# Shaping a minibinder against a DUF1934 protein

The target is a DUF1934 domain-containing protein from Candidatus Faecivivens, possibly one domain of a longer chain.

Target sequence: MEKQHKRKHPVSISIKGIYHPDGDDEPTEAELITDGYMYRLGKHWYVTYVETETTGYEGCITTLKVAVDDSDEAGNVVTLTRKGDASSHLIMQRGVRTLGSYNVFGNTMEIGVYTDDMEYEFGENGGRFHLHYTLDMNTNLLSENELTIEVTPA

Starting binder, 91 residues: SNDEIKYQFIKALFAVAKALRKLPPDVTGDEVIKETVDVKDENGKISEGDITIELDIGEEKVDVEIIIEFKGEEYVFNFTKKRKKFLFLIL

Predicted structure:
């Protein structure tokens, strides 16, 4: 019997963002559809995809980690990891400011992420992730944002 | 100490994205954006800084130079990006 490694399911990923840099009169909306994979490992769902130029992280591999059972404290935490020419590791906690590390055009930065609303629902056939958050550096506001990710079978 | 310069660099990236979103896709050429900003030093004192953004806008790529001048020091950031619209730092 050949050892079965984690099984990835092809998915279509719709990413819609509302992005409002501090000081701009109006927010910017962006929308993209990309391909990726979804798999379960232990008590978490993982959604992974290759970033496009729309997000500024072209070529990086981004992985979103969410709890399978979102009814307890595990459901309050979502992790985002990005690997490539730019790297990130973010722990997003509902109602909490957390610190992440970003590499932007060769410049490593510590970014605060305040997650004031986070909702998601995932199952065997995909799901939906919704996030309302602010970004800051040393508590100086950078942007106020909203992100919706929908994952469906490919 | 240079965290405040990195903050200003990110703000400058927002300005670049905004400027590029406004351009018709067939417009090329040079553009310069200049701003005066308040910069907090390592002691918490706010002093004036100057930001110059130079864009060399091609058909498919944009060369970007961001120069931040603060307290007699000059911080220069250079990179090339694809011209298609994108969002910086959404996550």
């Amino acid at each position: 019997m050949e050892k079965q490694h984690k099984r990835k399911h092809p998915v279509s990923i719709s990413i819609k963002g509302i992005y409002h840099p501090d000081g701009d009169d109006e927010p910017t909306e962006a929308e993209l559809i990309t391909d990726g994979y979804m798999y379960r490992l232990g008590k978490h769902w993982y959604v992974t995809y290759v970033e496009t130029e729309t997000t500024g992280y072209e070529g990086c591999i981004t992985t979103l980690k969410v709890a399978v059972d979102d009814s307890d404290e595990a459901g309050n935490v979502v992790t985002l990891t990005r690997k490539g020419d730019a790297s990130s590791h973010l722990i997003m906690q509902r109602g909490v400011r957390t610190l992440g590390s970003y590499n932007v055009f060769g410049n490593t930065m510590e970014i605060g992420v305040y997650t004031d609303d986070m909702e998601y629902e995932f199952g065997e056939n995909g799901g939906r992730f919704h996030l309302h958050y602010t970004l800051d550096m040393n508590t100086n506001l950078l942007s106020e944002n909203e992100l919706t990710i929908e994952v469906t079978p490919a | 100490s240079n965290d405040e310069i990195k903050y200003q660099f990110i703000k400058a990236l927002f300005a670049v994205a905004k400027a590029l979103r406004k351009l018709p896709p067939d417009v090329t050429g040079d553009e310069v954006i200049k701003e005066t900003v308040d910069v907090k030093d390592e002691n918490g004192k706010i002093s004036e800084g100057d930001i110059t953004i130079e864009l060399d806008i091609g058909e498919e790529k944009v060369d970007v130079e961001i120069i931040i001048e603060f307290k007699g020091e000059e911080y220069v950031f250079n990179f090339t990006k694809k011209r298609k619209k994108f969002l910086f730092l959404i996550l």

The site is built largely of strands and loops. The binder's first helix lies along the target's P21, F105, M109, M137 and L142, while its fourth strand and C-terminal tail reach toward E58, L80 and Y133.

Every structure and outcome here is computed, not measured. Each step mutates the parent sequence, the best design so far. Mutated residues are the binder's, and the partners they touch are the target's.

## K6L+F9S

In the first helix, K6 hydrogen-bonds to the T108 backbone, and F9 rests on F105, N107 and M109. Does K6L+F9S undermine what the parent sequence does well?

Yes, predicted binding weakens. Leucine cannot make lysine's hydrogen bond, and little serine keeps only F105. Either loss could be responsible.

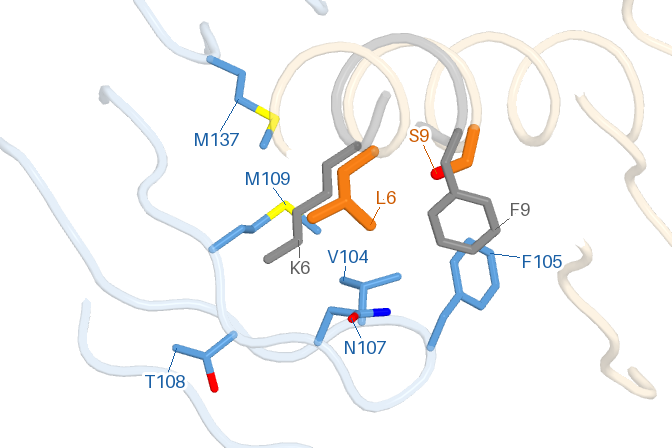
K6L+F9S near the target's F105, N107, T108 and M109, with old side chains gray, new ones orange and target residues blue. Here and below, any dashes link polar atoms that lie close in one sampled model; only those that persist from model to model count as bonds in the text.

## D3N+K84E

Helix residue D3 grazes M137 and N138, and tail residue K84 leans on E53. What does D3N+K84E do to complex formation?

It is predicted to be disfavoured. N3 stays marginal, and E84 merely brushes T54. An acid probably suits the neighbourhood of the target's E53 poorly.

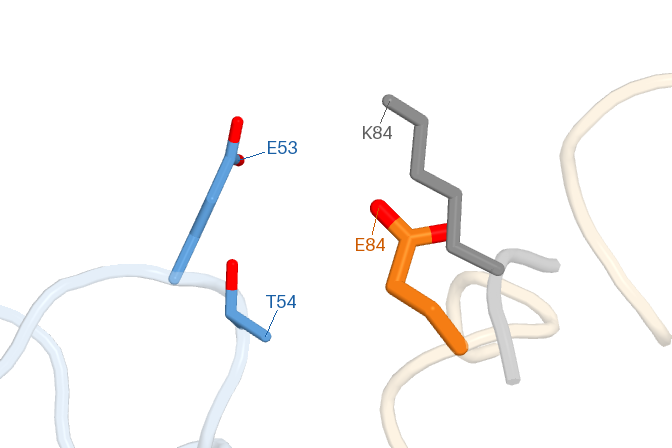
K84E with the target's E53 and T54.

## Y7W+F14L

On the helix, Y7 lies against M137, N140 and L142 and hydrogen-bonds to the L141 backbone. F14 covers P21 and L142. Would Y7W+F14L set the binder back?

Yes, modelled binding worsens. W7 keeps the packing but bonds to the N140 backbone instead, and L14 hardly reaches the target. The bulkier ring may seat the helix less well.

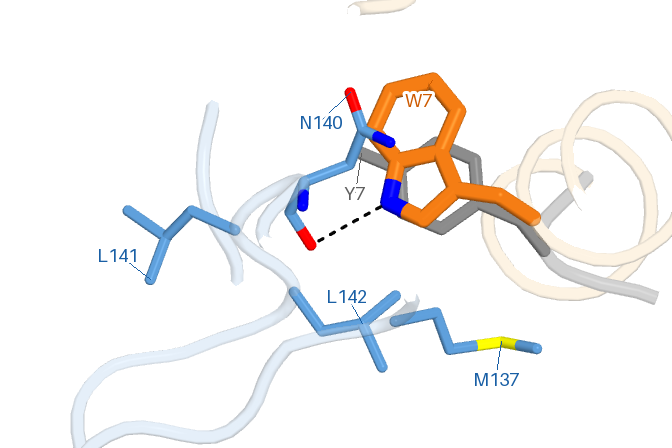
Y7W with the target's M137, N140, L141 and L142.

## K84N+L89M

In the tail, K84 touches E53 and L89 touches Y102. How does K84N+L89M affect affinity?

Predicted affinity increases, and this becomes the parent sequence. N84 hydrogen-bonds to E58, while M89 lies on Y19 and A30 and bonds through its backbone to Y57. The binder's K85 also pairs with the target's D85. The tail seems to settle into a better arrangement, though neither mutation can be credited alone.

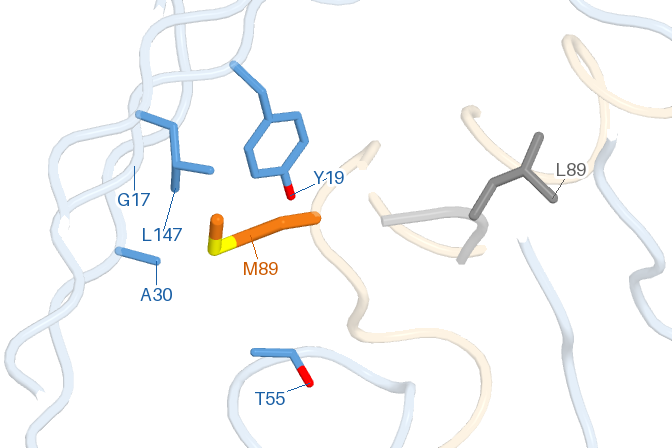
L89M with the target's Y19, A30 and T55, the old binder laid onto the new pose.

## F77S+K81F+F88Q+I90Y

On the fourth strand, F77 has no steady partner and K81 touches F105. In the tail, F88 rests on Y57 and shares a backbone bond with T55, while I90 meets L135. Is there any benefit from F77S+K81F+F88Q+I90Y?

None, it is a large predicted liability. Q88 loses the backbone bond, Y90 sits on Y19, and the tail's links to the target's E58 and D85 through N84 and K85 disappear. A displaced tail is one plausible cause.

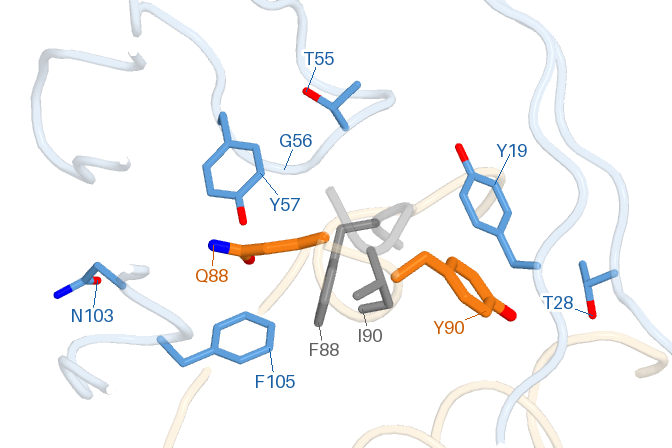
I90Y+F88Q with the target's Y19, T55, G56 and Y57.

## F86T+M89F+I90Q+L91F

Along the tail, F86 touches F105, M89 touches Y19 and A30, and I90 touches L135. L91 nestles in a pocket formed by the target's L80, L90, M92, Y133 and L147. Is F86T+M89F+I90Q+L91F a stronger binder?

No, it is predicted to bind about as well. F89 keeps Y19, but the other new side chains only skim the target. The contacts do not explain why this costs so little.

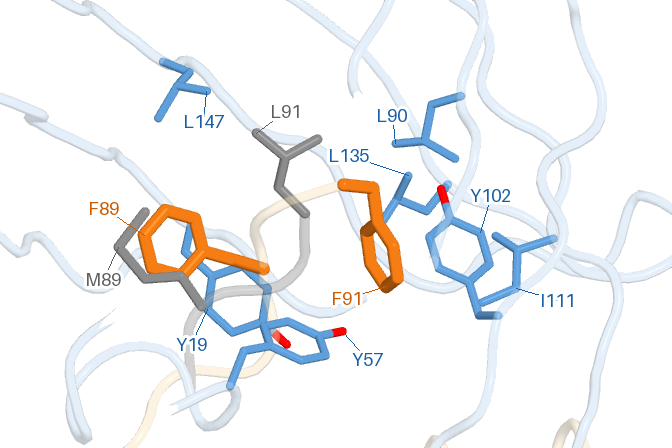
L91F+M89F with the target's Y19, L90, Y102 and L147.

## F14N+L91Y

F14 covers P21 and L142, and L91 occupies the hydrophobic pocket. Does F14N+L91Y undermine the interface?

No, it keeps pace in the prediction. N14 retains P21 and hydrogen-bonds to Y19. Y91 still touches L80 and L147, adding hydrogen bonds to Y49 and E51. Polar contacts may compensate for lost hydrophobic ones.

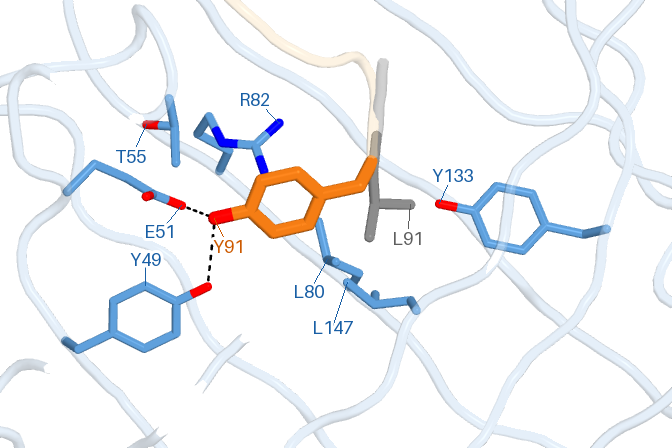
L91Y with the target's Y49, E51, L80 and L147.

## D3E+F14D+F79H+L87I

D3 now hydrogen-bonds to N138, F14 covers P21 and L142, strand residue F79 touches F105, and tail residue L87 shares a backbone bond with G56. What happens to complex formation with D3E+F14D+F79H+L87I?

It is predicted to be unaffected. D14 keeps P21 and H79 keeps F105, while E3 and I87 lose their bonds. Position 14 apparently needs no aromatic ring.

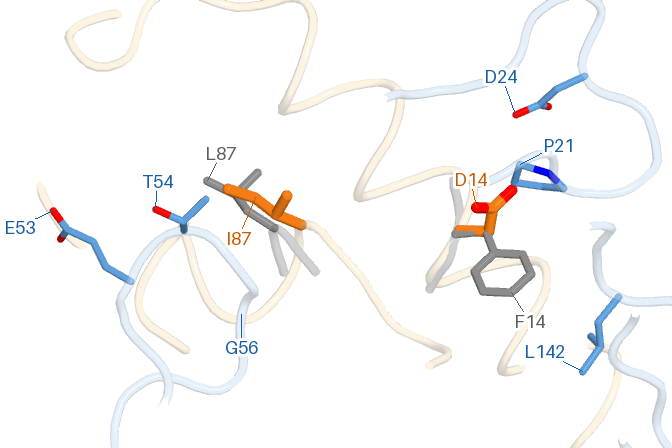
F14D+L87I with the target's P21, G56 and L142.

## F9K+L87A

F9 rests on N107, and L87 has its backbone bond to G56. Would F9K+L87A be a step backward?

Yes, predicted binding worsens sharply. The complex cannot be placed with confidence, so there are no new contacts to interpret. Both mutations remove hydrophobic bulk, which might matter for folding or docking.

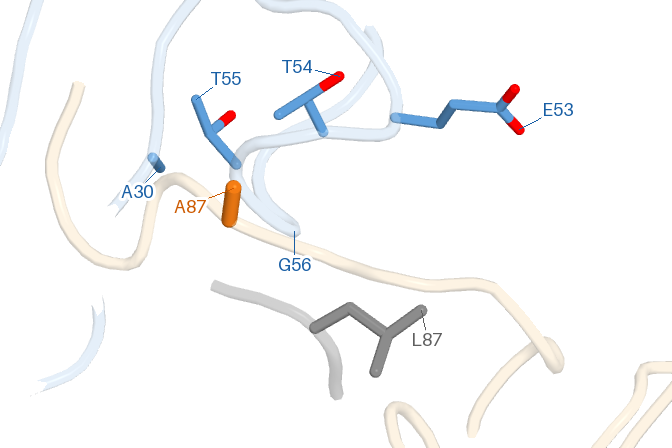
L87A with the target's T54, T55 and G56, the variant laid onto the earlier design's pose.

## F9H+K81V

F9 lies on N107, and K81 lies on F105. What does F9H+K81V do to affinity?

Predicted affinity falls steeply. H9 only grazes N107 and M109, and V81 has no lasting partner. Smaller side chains probably leave this protruding part of the target poorly covered.

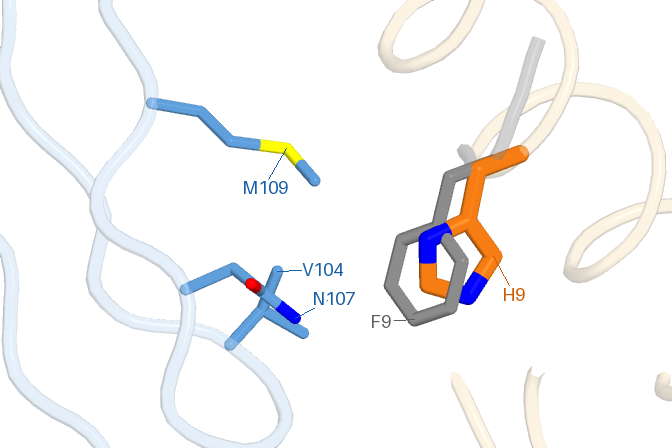
F9H with the target's V104, N107 and M109.

## L13A+F14I

On the helix, L13 meets F105 and its neighbour F14 meets P21 and L142. Does L13A+F14I bring any benefit?

None, the predicted loss is large. A13 no longer reaches F105, while I14 keeps P21. Since position 14 has tolerated asparagine and aspartate, L13A is the likelier culprit, although it is not tested alone.

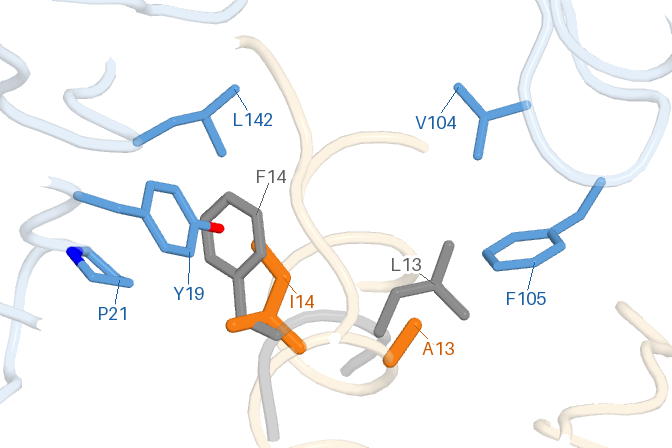
F14I+L13A with the target's P21, F105 and L142.

## K40H+K81E

K40, on the first strand, bonds through its backbone to N140, and K81 touches F105. Is the K40H+K81E variant stronger?

No, its modelled binding is about the same. The pose shifts, H40 adds a side-chain bond to N140, and E81 still touches F105. Position 81 therefore seems not to need a positive charge.

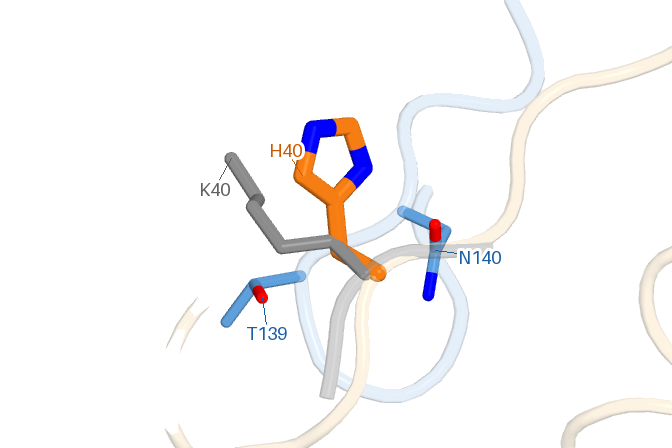
K40H with the target's T139 and N140.

## D3P+F9Y+K40R+K85L

D3 bonds to N138, F9 touches N107, and K40 bonds to N140. Tail residue K85 pairs with the target's D85, bonds to the E58 backbone and touches F105. Does D3P+F9Y+K40R+K85L undermine the parent sequence?

Yes, binding is predicted to suffer. Y9 covers N107 and M109, but P3 and R40 lose their bonds, and L85 offers only packing on T55 and F105. The combined polar losses may outweigh the added packing.

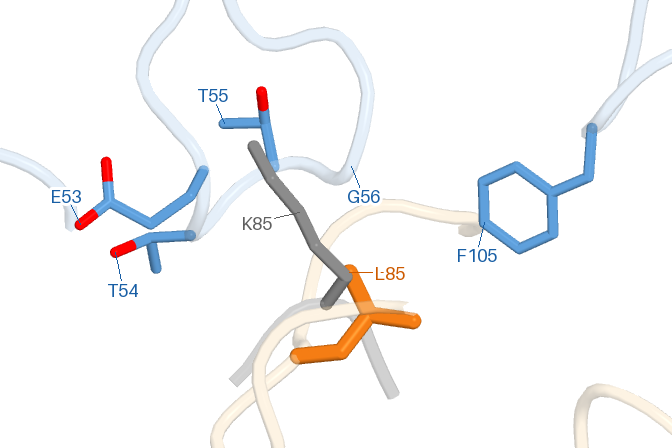
K85L with the target's T55, G56 and F105, the old binder laid onto the new pose.

## D3S+F14D+K85Q+I90Q

D3 bonds to N138, F14 covers P21 and L142, K85 pairs with the target's D85, and I90 touches L135. How does complex formation respond to D3S+F14D+K85Q+I90Q?

It is predicted to hold steady. D14 hydrogen-bonds to Y19, Q85 rests on G56, and S3 and Q90 make only glancing contact. The K85 salt bridge looks dispensable, perhaps because the binder's K82 now pairs with E58.

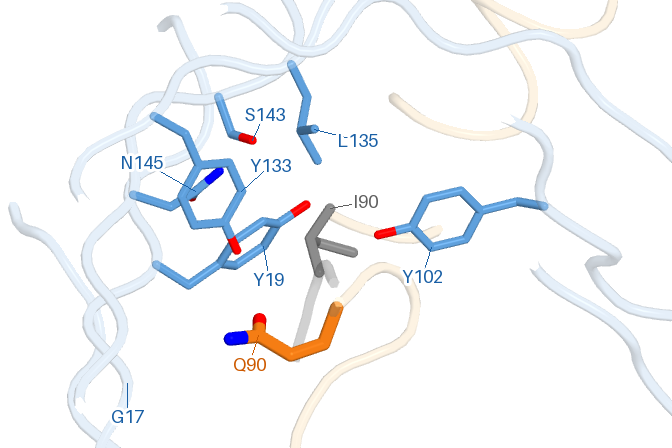
I90Q with the target's Y19, Y102, Y133 and L135.

## K6E+K11Y+F88Y+L91W

On the helix, K6 bonds to the T108 backbone and K11 forms a salt bridge with D22. In the tail, F88 rests on Y57 and L91 sits in its pocket. Would K6E+K11Y+F88Y+L91W be a setback?

Yes, predicted binding is far worse. E6 and Y11 lose the lysines' bonds, Y88 bonds to the E31 backbone, and W91 moves toward I15, G17 and A30. Tryptophan may be too large for the pocket, but the helix's losses could matter as much.

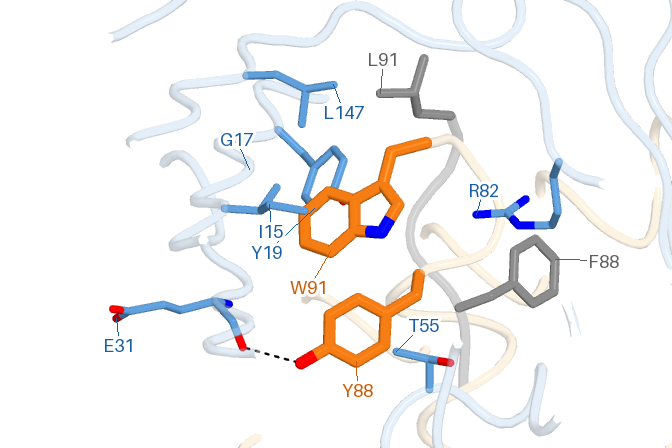
L91W+F88Y with the target's I15, G17, E31 and T55.

## F9Y+K40R+K85L+F88N

F9 touches N107, K40 bonds to N140, K85 pairs with the target's D85, and F88 rests on Y57. What is the effect of F9Y+K40R+K85L+F88N on affinity?

Predicted affinity decreases. The pose shifts, R40 again loses N140, L85 lies on T54, T55 and F105, and N88 bonds through its backbone to Y102. F9Y, K40R and K85L have now lost together twice, suggesting a problem within that trio.

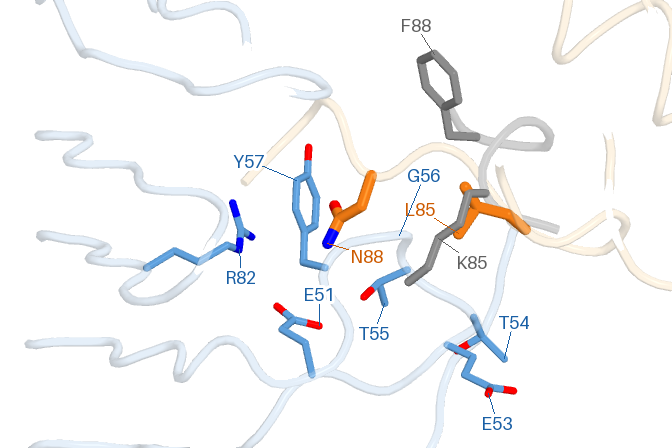
K85L+F88N with the target's T54, T55 and Y57, the old binder laid onto the new pose.

## I10A+E42D+F86L+I90Q

Helix residue I10 touches M109 and L142, and loop residue E42 has no steady partner. In the tail, F86 touches F105 and I90 touches L135. Is there any benefit from I10A+E42D+F86L+I90Q?

Yes, a predicted benefit, and this becomes the parent sequence. A10 keeps L142, D42 hydrogen-bonds to N138, and L86 rests on G56. Q90 lies on Y19 and bonds to the T55 backbone. The smaller A10 may let the helix settle, as the binder's K6 gains M109 and K11 gains L142. I90Q has appeared twice without a gain, so its context probably matters.

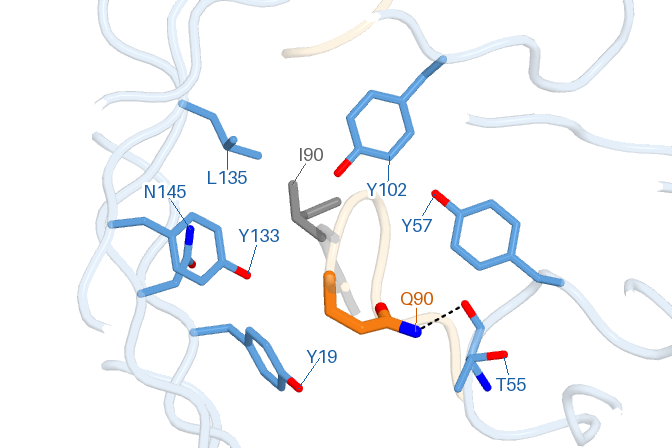
I90Q with the target's Y19, T55 and L135.

## Y7T+F9H+R21Y+D38Y

Y7 spans M137, N140, L141 and L142, and F9 touches N107. Further along the helix R21 bonds to T28, while strand residue D38 grazes N140. Is Y7T+F9H+R21Y+D38Y a stronger binder?

No, it is predicted to be much weaker. The pose shifts, T7 gives up L141 and L142, H9 and Y38 barely engage, and the binder's K6 loses its contacts. Y21 gains bonds to the E29 and A30 backbones, apparently too little to offset a loosened helix.

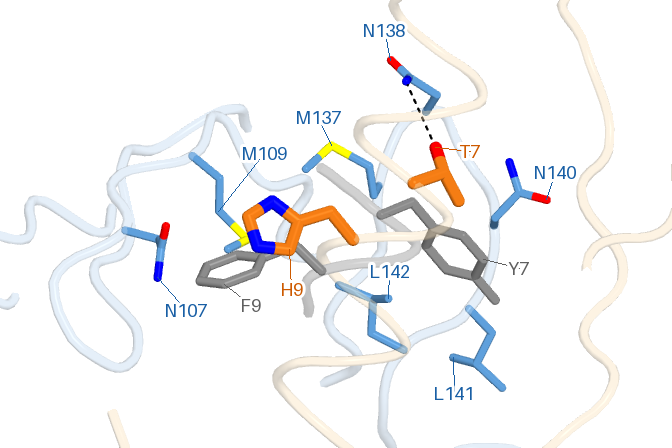
Y7T+F9H with the target's N107, M137, L141 and L142.

## What the target asks of a binder

The best design carries K84N+L89M and I10A+E42D+F86L+I90Q. It is predicted to bind better than the start, with a confidently modelled interface.

Final sequence: SNDEIKYQFAKALFAVAKALRKLPPDVTGDEVIKETVDVKDDNGKISEGDITIELDIGEEKVDVEIIIEFKGEEYVFNFTKKRNKLLFMQL

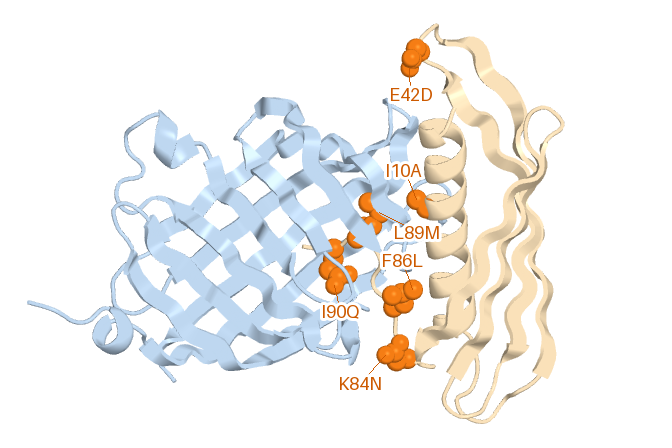
The final complex, with the target pale blue, the binder pale orange and side chains that differ from the start as orange spheres.

Mutations always come in groups here, so preferences at single positions remain inferences. On the helix, the predictions favour Y7 across the target's M137 to L142 segment, F9 on N107 and L13 on F105. Every variant replacing one of these fares worse. Lysines at binder positions 6 and 11 suit the target's T108 backbone and acidic D22. Alanine suffices at position 10, while positions 3 and 14 can accept polar substitutes.

Beyond the helix, the predictions favour a short acid at binder position 42 for the target's N138, and side chains at 79 and 81 that reach F105. In the tail, they favour neutral asparagine at 84, leucine at 86, phenylalanine at 88 and polar glutamine at 90. In the final model, the binder's M89 rests on the target's Y102, I111 and L135, and L91 fills the pocket around L80 and Y133, with phenylalanine or tyrosine tolerated there in earlier variants.

The predictions argue against shrinking the helix's anchors at 7, 9 and 13, placing an acid at 6 or 84, putting tryptophan at 7 or 91, and combining F9Y+K40R+K85L.